Mutating a minibinder against an Albugo thioredoxin domain-containing protein

The target was a thioredoxin domain-containing protein from Albugo, with the sequence MMEVSQSVKDADHWNQILAISEQKLVVVDLHKSWCGPCKIMEPTYKRLIAEIENAQERLLFVSLDQSMLLIETENTPSCKPRFLLFRERKPIVEIAGANAPKLEFLVRQHCPSLKSNDEDP

The starting binder had the sequence SSPLDGLTRAERHRGMTPRQQAADREIFRIGRAVQRAESAAEVRRLKRRYRRLRGSLSEADRELFRSFFNRLMLSINLAIAMHERREQ

Predicted structure:
């Protein structure tokens, strides 16, 4: 079984992800280093990948560890993640916490259609 | 990987010249200011400050701090994007 999400490795990789957001909806799990990516959302990712036609061309799940930012967050009593949906290099939605129904609805709403092959530009 | 990764500030500074120590301090001052910033415009001013700092360093020092600069650039670009979204 192929991994359903990938971890951002560095700033250059993030720039590649932003470029991909020009073609796909990019779903970012912005998580604290001590919590790791939100595992309870993996079934939702798998369902979306299976149900959305041509998902590989339209949708990308990534995780962004907050330690990849220069200033790491201090410990908090909560592991509540933040999800950011990116299109065209910009965040278009922010979701607080592991709200699977809301994530699924917004992913379906914002997932781009495949661009048909046009005649020549 | 960077030789600075995983070290505390004190550990890093033991092996640095005063100029390198000043650069290390400035990198983290910019990072904290990005975290506290209240607008995209403020973060864009910090991005210019970041570029001036990086441009002022030797090639060897830019390589020494490469990991910190990469993380700071990510912090800056994400902060700008989030503030712009909130401001629209």
């Amino acid at each position: 079984m192929m991994e359903v999400s990938q971890s951002v490795k560095d700033a250059d990789h993030w720039n590649q992800i932003l470029a991909i957001s020009e073609q796909k909806l990019v779903v970012v799990d912005l998580h604290k280093s001590w919590c790791g990516p939100c595992k309870i959302m993996e079934p939702t990712y798998k369902r979306l990948i299976a149900e959305i036609e041509n998902a590989q061309e339209r949708l990308l799940f990534v995780s962004l560890d907050q330690s990849m930012l220069l200033i790491e967050t201090e410990n908090t009593p909560s592991c509540k993640p933040r999800f950011l949906l990116f299109r065209e290099r910009k965040p278009i939605v922010e979701i607080a916490g592991a709200n699977a129904p809301k994530l699924e609805f917004l992913v379906r709403q914002h997932c781009p259609s495949l661009k048909s092959n046009d005649e020549d530009p | 990987s960077s030789p600075l990764d995983g070290l505390t500030r004190a550990e890093r500074h033991r092996g640095m010249t005063p100029r390198q120590q000043a650069a290390d301090r400035e990198i983290f001052r910019i990072g904290r200011a990005v975290q506290r910033a209240e607008s995209a415009a403020e973060v864009r001013r910090l991005k210019r400050r970041y570029r001036r700092l990086r441009g002022s360093l030797s090639e060897a020092d830019r390589e020494l701090f490469r990991s910190f600069f990469n993380r700071l650039m990510l912090s800056i670009n994400l902060a700008i994007a989030m503030h712009e979204r909130r401001e629209q």

All structures and effects described here are predictions from a structural model, plausible but unverified by experiment.

The first candidate introduced R71L and L74F into the starting binder, and the prediction flagged a large affinity loss. On binder helix 4, R71 had rested against target M68 and L70, and L74 against target W14, M68 and L69. The mutant could not be placed reliably on the target, and the starting binder remained the current lead.

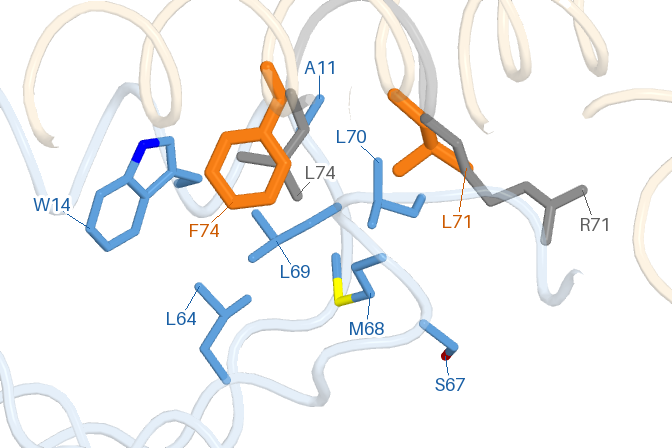
R71L and L74F near target W14, M68 and L70, with old side chains gray, new ones orange and target residues blue. Throughout, dashed lines are the polar contacts of just the one model drawn; the description keeps to bonds found in a majority of the models.

With R71I alone, the modelled complex appeared far less stable, again with no dependable binding position. Short, branched isoleucine probably could not replace arginine's long reach along target M68 and L70.

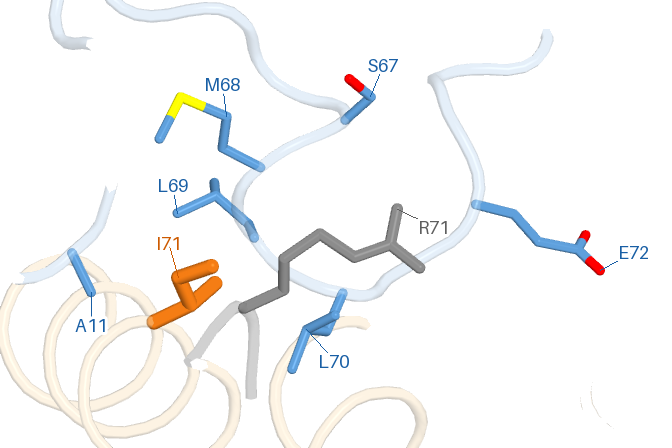
R71I near target M68, L69 and L70.

L74Y made predicted binding much weaker. Tyrosine kept target L69 but lost W14 and M68, and the binder shifted, drawing its I27 and F28 off target L70. The large, polar-tipped ring apparently fitted this hydrophobic patch poorly.

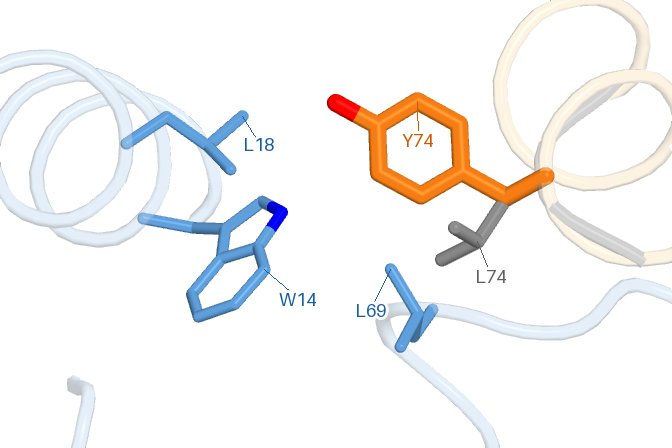
L74Y near target W14, L18 and L69, with the old binder overlaid on the new pose.

I27L, on binder helix 2, was flagged for a large loss of computed affinity. Leucine did not maintain isoleucine's contact with target L70, and binder F28 and R32 lost target I71. Since the two side chains are isomers, shape seemed to matter beyond hydrophobicity.

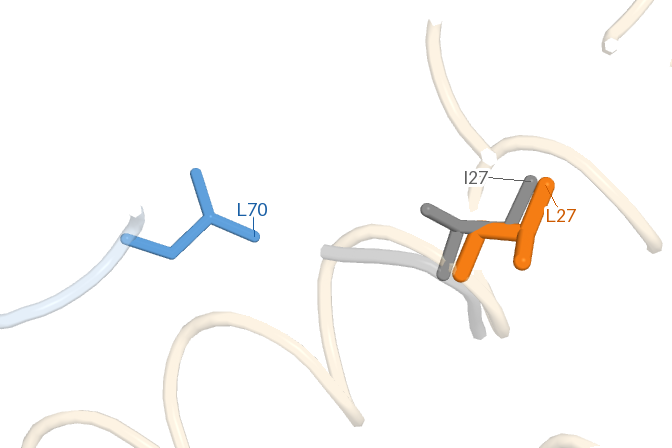
I27L beside target L70.

Carrying G31W, F68L and L72M, the complex appeared far less stable in the model and had no well-defined arrangement. Binder F68 and L72 had packed against target L70, while G31 grazed L70 and I71. Tryptophan may have crowded this target loop, but its effect was not separated from the others.

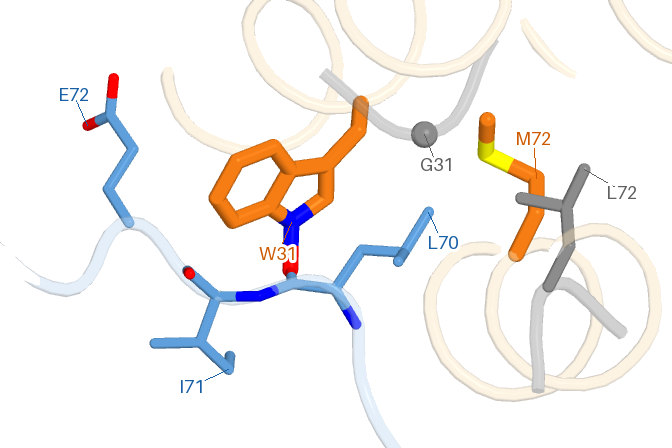
G31W and L72M near target L70, I71 and E72.

N70Q with L74R made predicted binding much weaker, leaving the binder's placement uncertain. Binder N70 had only brushed target A11, whereas L74 lay against target W14, M68 and L69. A charge among those nonpolar residues was a plausible cause.

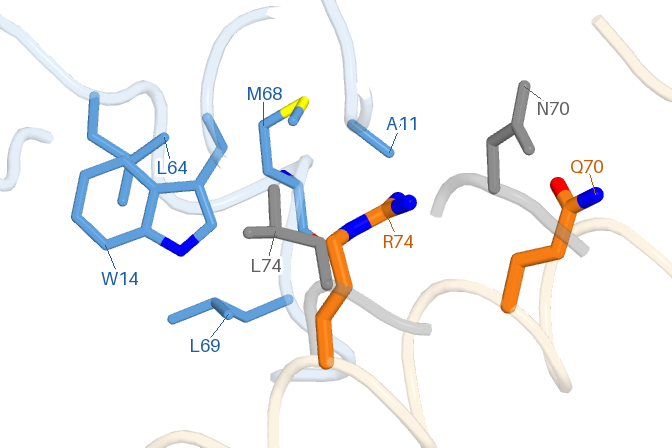
N70Q and L74R near target A11, W14 and L69.

For S75D, N77K and L78N together, the model flagged a large affinity loss and found no convincing pose. Binder S75 had hydrogen-bonded to the backbone of target L70, N77 had skimmed target N15, and L78 had sat loosely over target L64, L69, L84 and F86. Disturbing that bond or making the hydrophobic site polar could each have been costly.

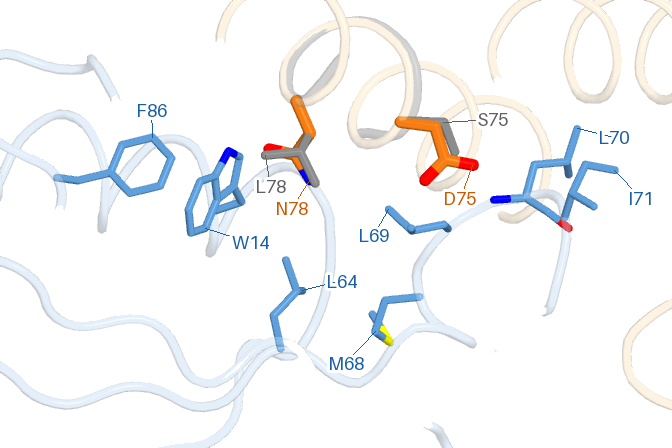
S75D and L78N near target L69, L70 and F86, with the variant overlaid on the earlier pose.

With Y50M, on binder helix 3, the modelled complex appeared more stable. Neither side chain made lasting contact with the target, so the contacts did not explain the result. This candidate became the current lead.

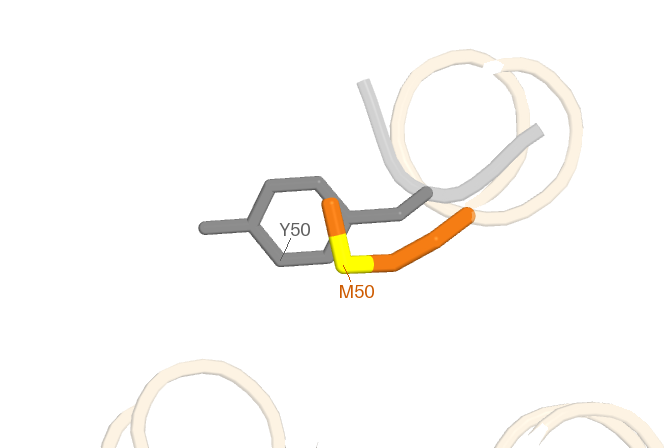
Y50M, with no target residue close enough to draw.

L72A made predicted binding weaker than the current lead's. Alanine still touched target L70, though it presumably covered less of it than leucine had.

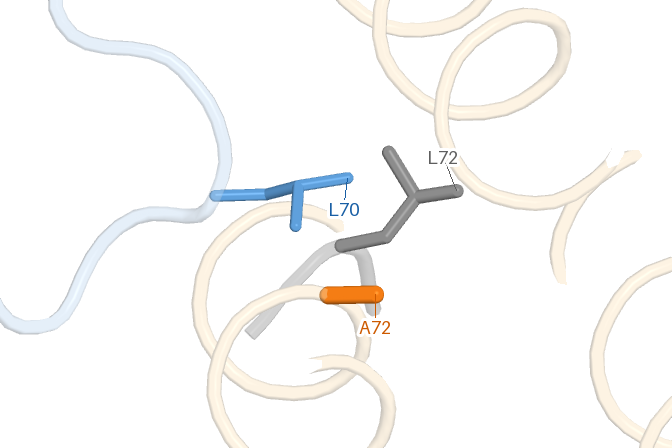
L72A beside target L70.

F28Y with R85K was flagged for a large drop in predicted affinity. Tyrosine retained phenylalanine's contacts with target L70 and I71. Lysine kept target I92 and V93 but lost P91 and arginine's hydrogen bond to the I92 backbone. Arginine's broader head may have suited this strand better, although either mutation could have contributed.

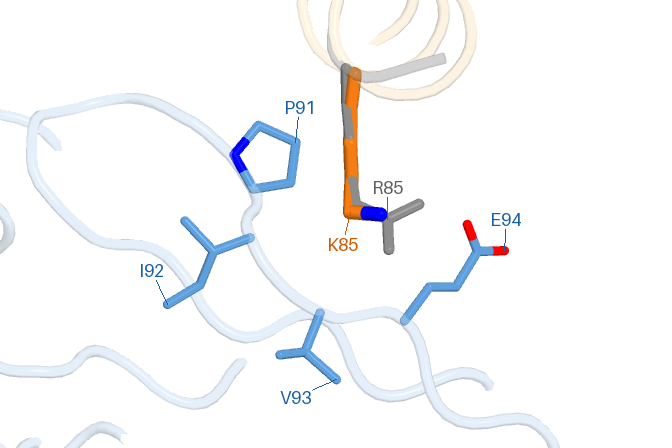
R85K near target P91, I92 and V93.

Carrying R9P, K47R and A81L, the modelled complex appeared more stable. Binder positions 9 and 47 had no regular target contact before or after. Alanine 81 had reached only target P91, whereas leucine also reached L18, and binder R71 gained a hydrogen bond to the target L69 backbone. Fuller hydrophobic packing was a likely, though not isolated, explanation. All three mutations entered the current lead.

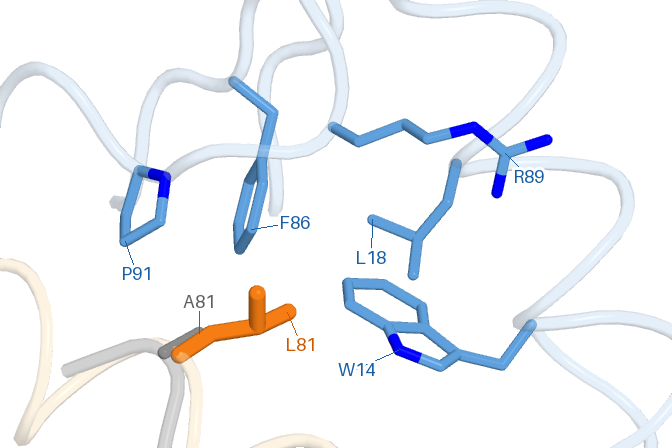
A81L near target L18, F86 and P91.

H13L made predicted binding essentially no different. Neither residue engaged the target from this position on binder helix 1, and the mutation was not kept.

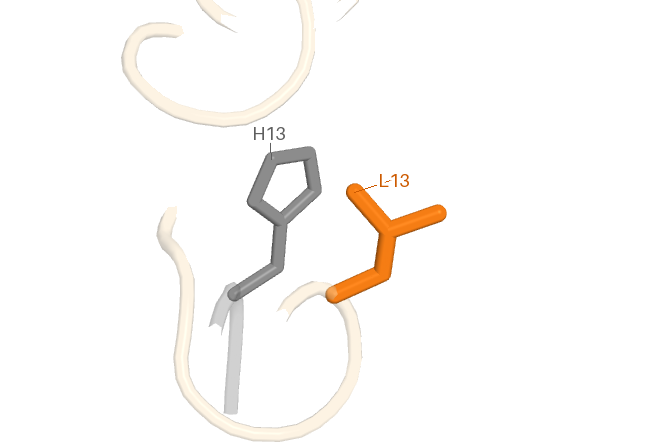
H13L, with no target residue close enough to draw.

R32E with S75A drew a prediction of a large affinity loss. Glutamate gave up arginine's packing on target I71. Alanine touched target L69 but, lacking a hydroxyl, lost serine's bond to the L70 backbone. Binder R71 also lost its bond to L69, suggesting a looser hold on the whole loop.

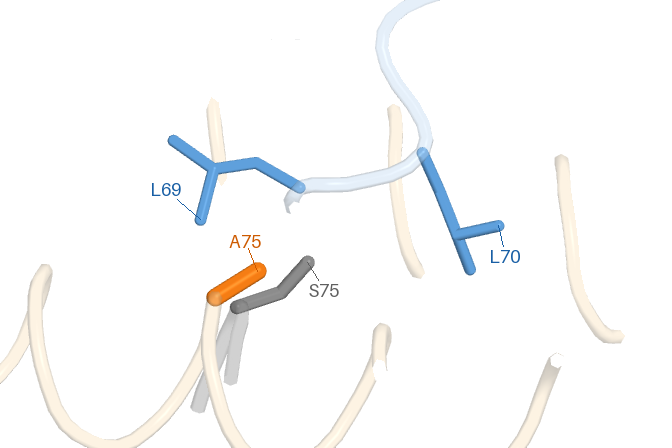
S75A beside target L69 and L70.

With R71Q, the modelled complex appeared far less stable. Glutamine still lay against target M68 and L70, but lost arginine's side-chain hydrogen bonds to the L69 and L70 backbone. The binder shifted, and a new salt bridge between its R66 and target D12 did not compensate. Polarity without arginine's reach was apparently insufficient.

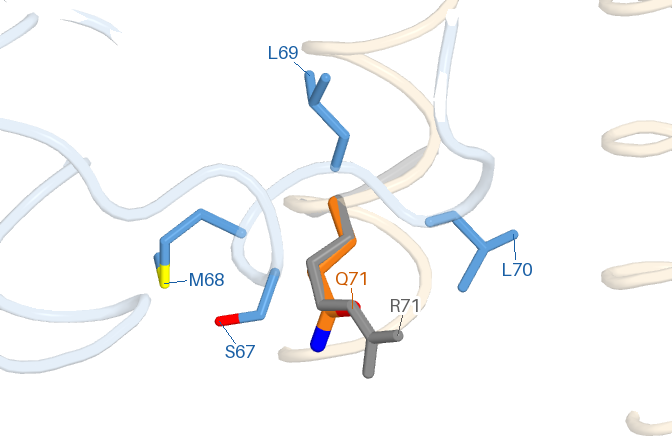
R71Q near target M68, L69 and L70, with the old binder overlaid on the new pose.

M82L made predicted binding weaker. Leucine kept methionine's partners, target L84 and P91, yet binder I27 lost target L70 and binder R71 stopped packing on L69. The unbranched methionine may have let the helix sit better.

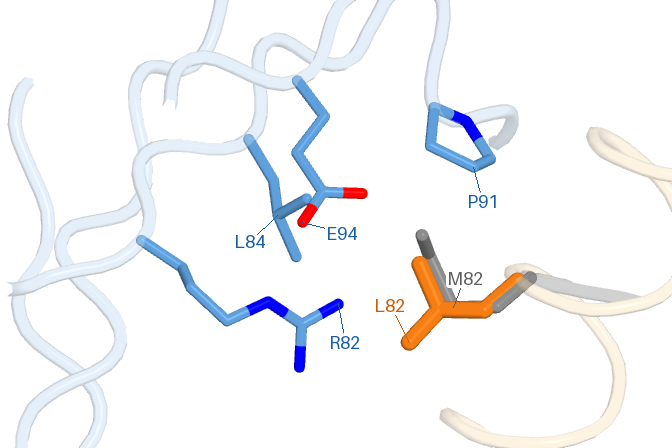
M82L near target L84 and P91.

I27K with L72E was flagged for a large loss of modelled affinity, and no reliable complex emerged. Both original residues had packed against target L70, whose nonpolar side chain probably made a poor neighbor for charges.

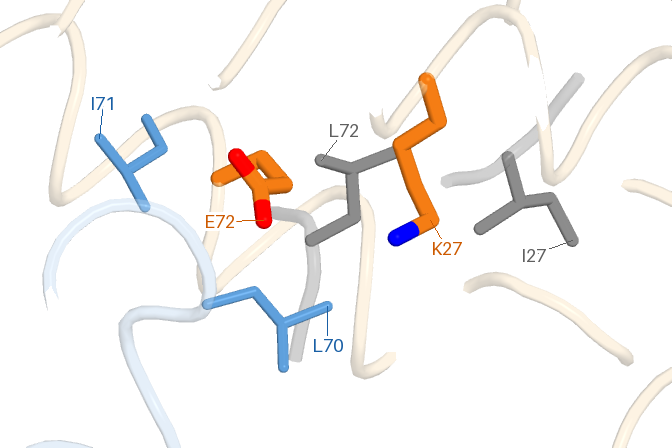
I27K and L72E near target L70 and I71.

Carrying F28V, R71H and M82R, the complex appeared far less stable in the model, and the binder moved. Valine lost target L70 and scarcely reached I71. Histidine bonded to the target M68 backbone instead of L69 and L70. The new arginine exchanged packing on target L84 and P91 for a salt bridge with target E94, but also approached the like-charged target R82.

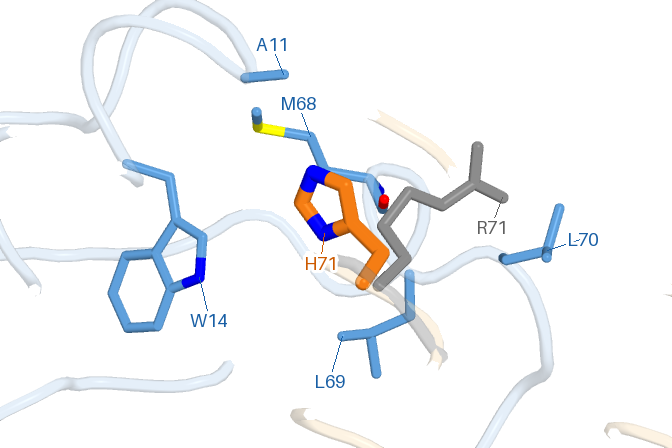
R71H near target M68, L69 and L70, with the old binder overlaid on the new pose.

F28Y with L81A made predicted binding weaker. Tyrosine kept target L70 but lost I71, alanine lost target L18, and binder R71 lost its bonds to the L69 and L70 backbone. This was consistent with leucine helping at 81, although F28Y confounded the comparison.

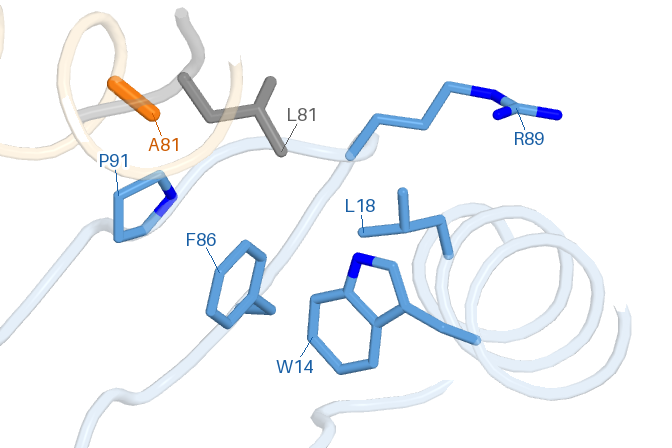
L81A near target L18 and P91.

L72A with M73D was flagged for a gain in predicted affinity. Both smaller side chains largely withdrew, from target L70 and A11 respectively. Binder N70 and L74 now packed on A11, and N70 bonded to its backbone, although L74 lost target M68. Because L72A alone had fared worse in an earlier lead, M73D or the pairing may have let helix 4 settle closer. Both mutations were kept.

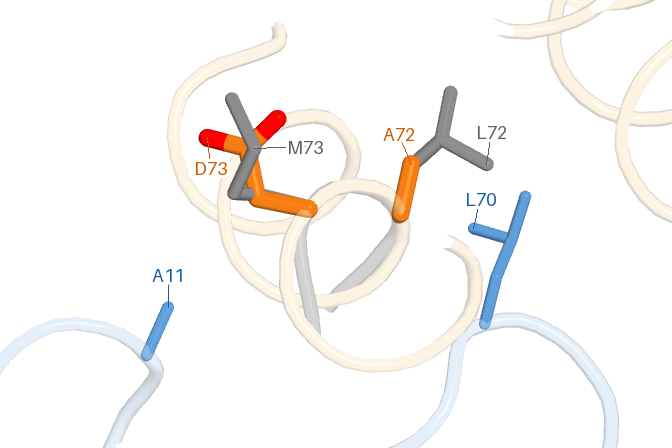
L72A and M73D near target L70 and A11.

That candidate was the best overall, with a confidently modelled interface and far better predicted binding than the start. It carried R9P, K47R, Y50M, L72A, M73D and A81L, giving the sequence SSPLDGLTPAERHRGMTPRQQAADREIFRIGRAVQRAESAAEVRRLRRRMRRLRGSLSEADRELFRSFFNRADLSINLAILMHERREQ

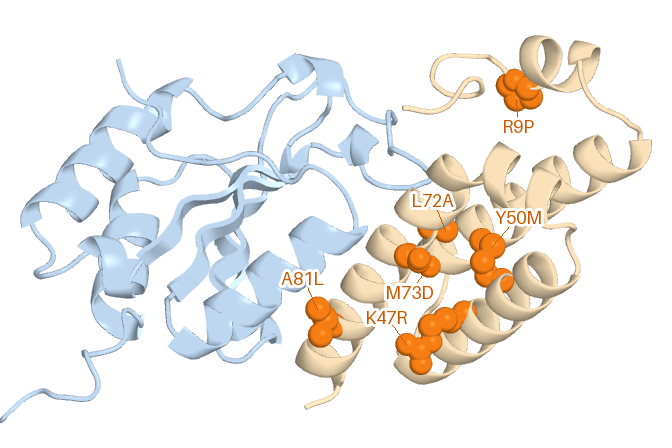
The final complex, with the target pale blue, the binder pale orange and side chains that differ from the start as orange spheres.

The predictions favored a binder that enclosed the target's L70 and I71 with nonpolar surface, supplied by I27, F28, F68 and the aliphatic parts of R32 and Q35. They also favored hydrogen bonds to that loop's backbone from a long arginine at binder position 71 and a small serine at 75. Further along helix 4, the preferred side chains were leucine at 74 against target W14 and L69, leucine at 81 against target L18 and P91, methionine at 82 against target L84 and P91, and arginine at 85 along target P91 to V93. Binder N70 and N77 added hydrogen bonds to target A11 and W14, and small side chains at 72 and 73 were favored as a pair.

The model argued against replacing binder R71, putting an aromatic ring or a charge at 74, or bringing charges against the side chain of target L70, though the charges were only tried alongside other mutations. Even the conservative I27L and M82L weakened predicted binding, suggesting that this target rewards exact side-chain shape as well as hydrophobicity.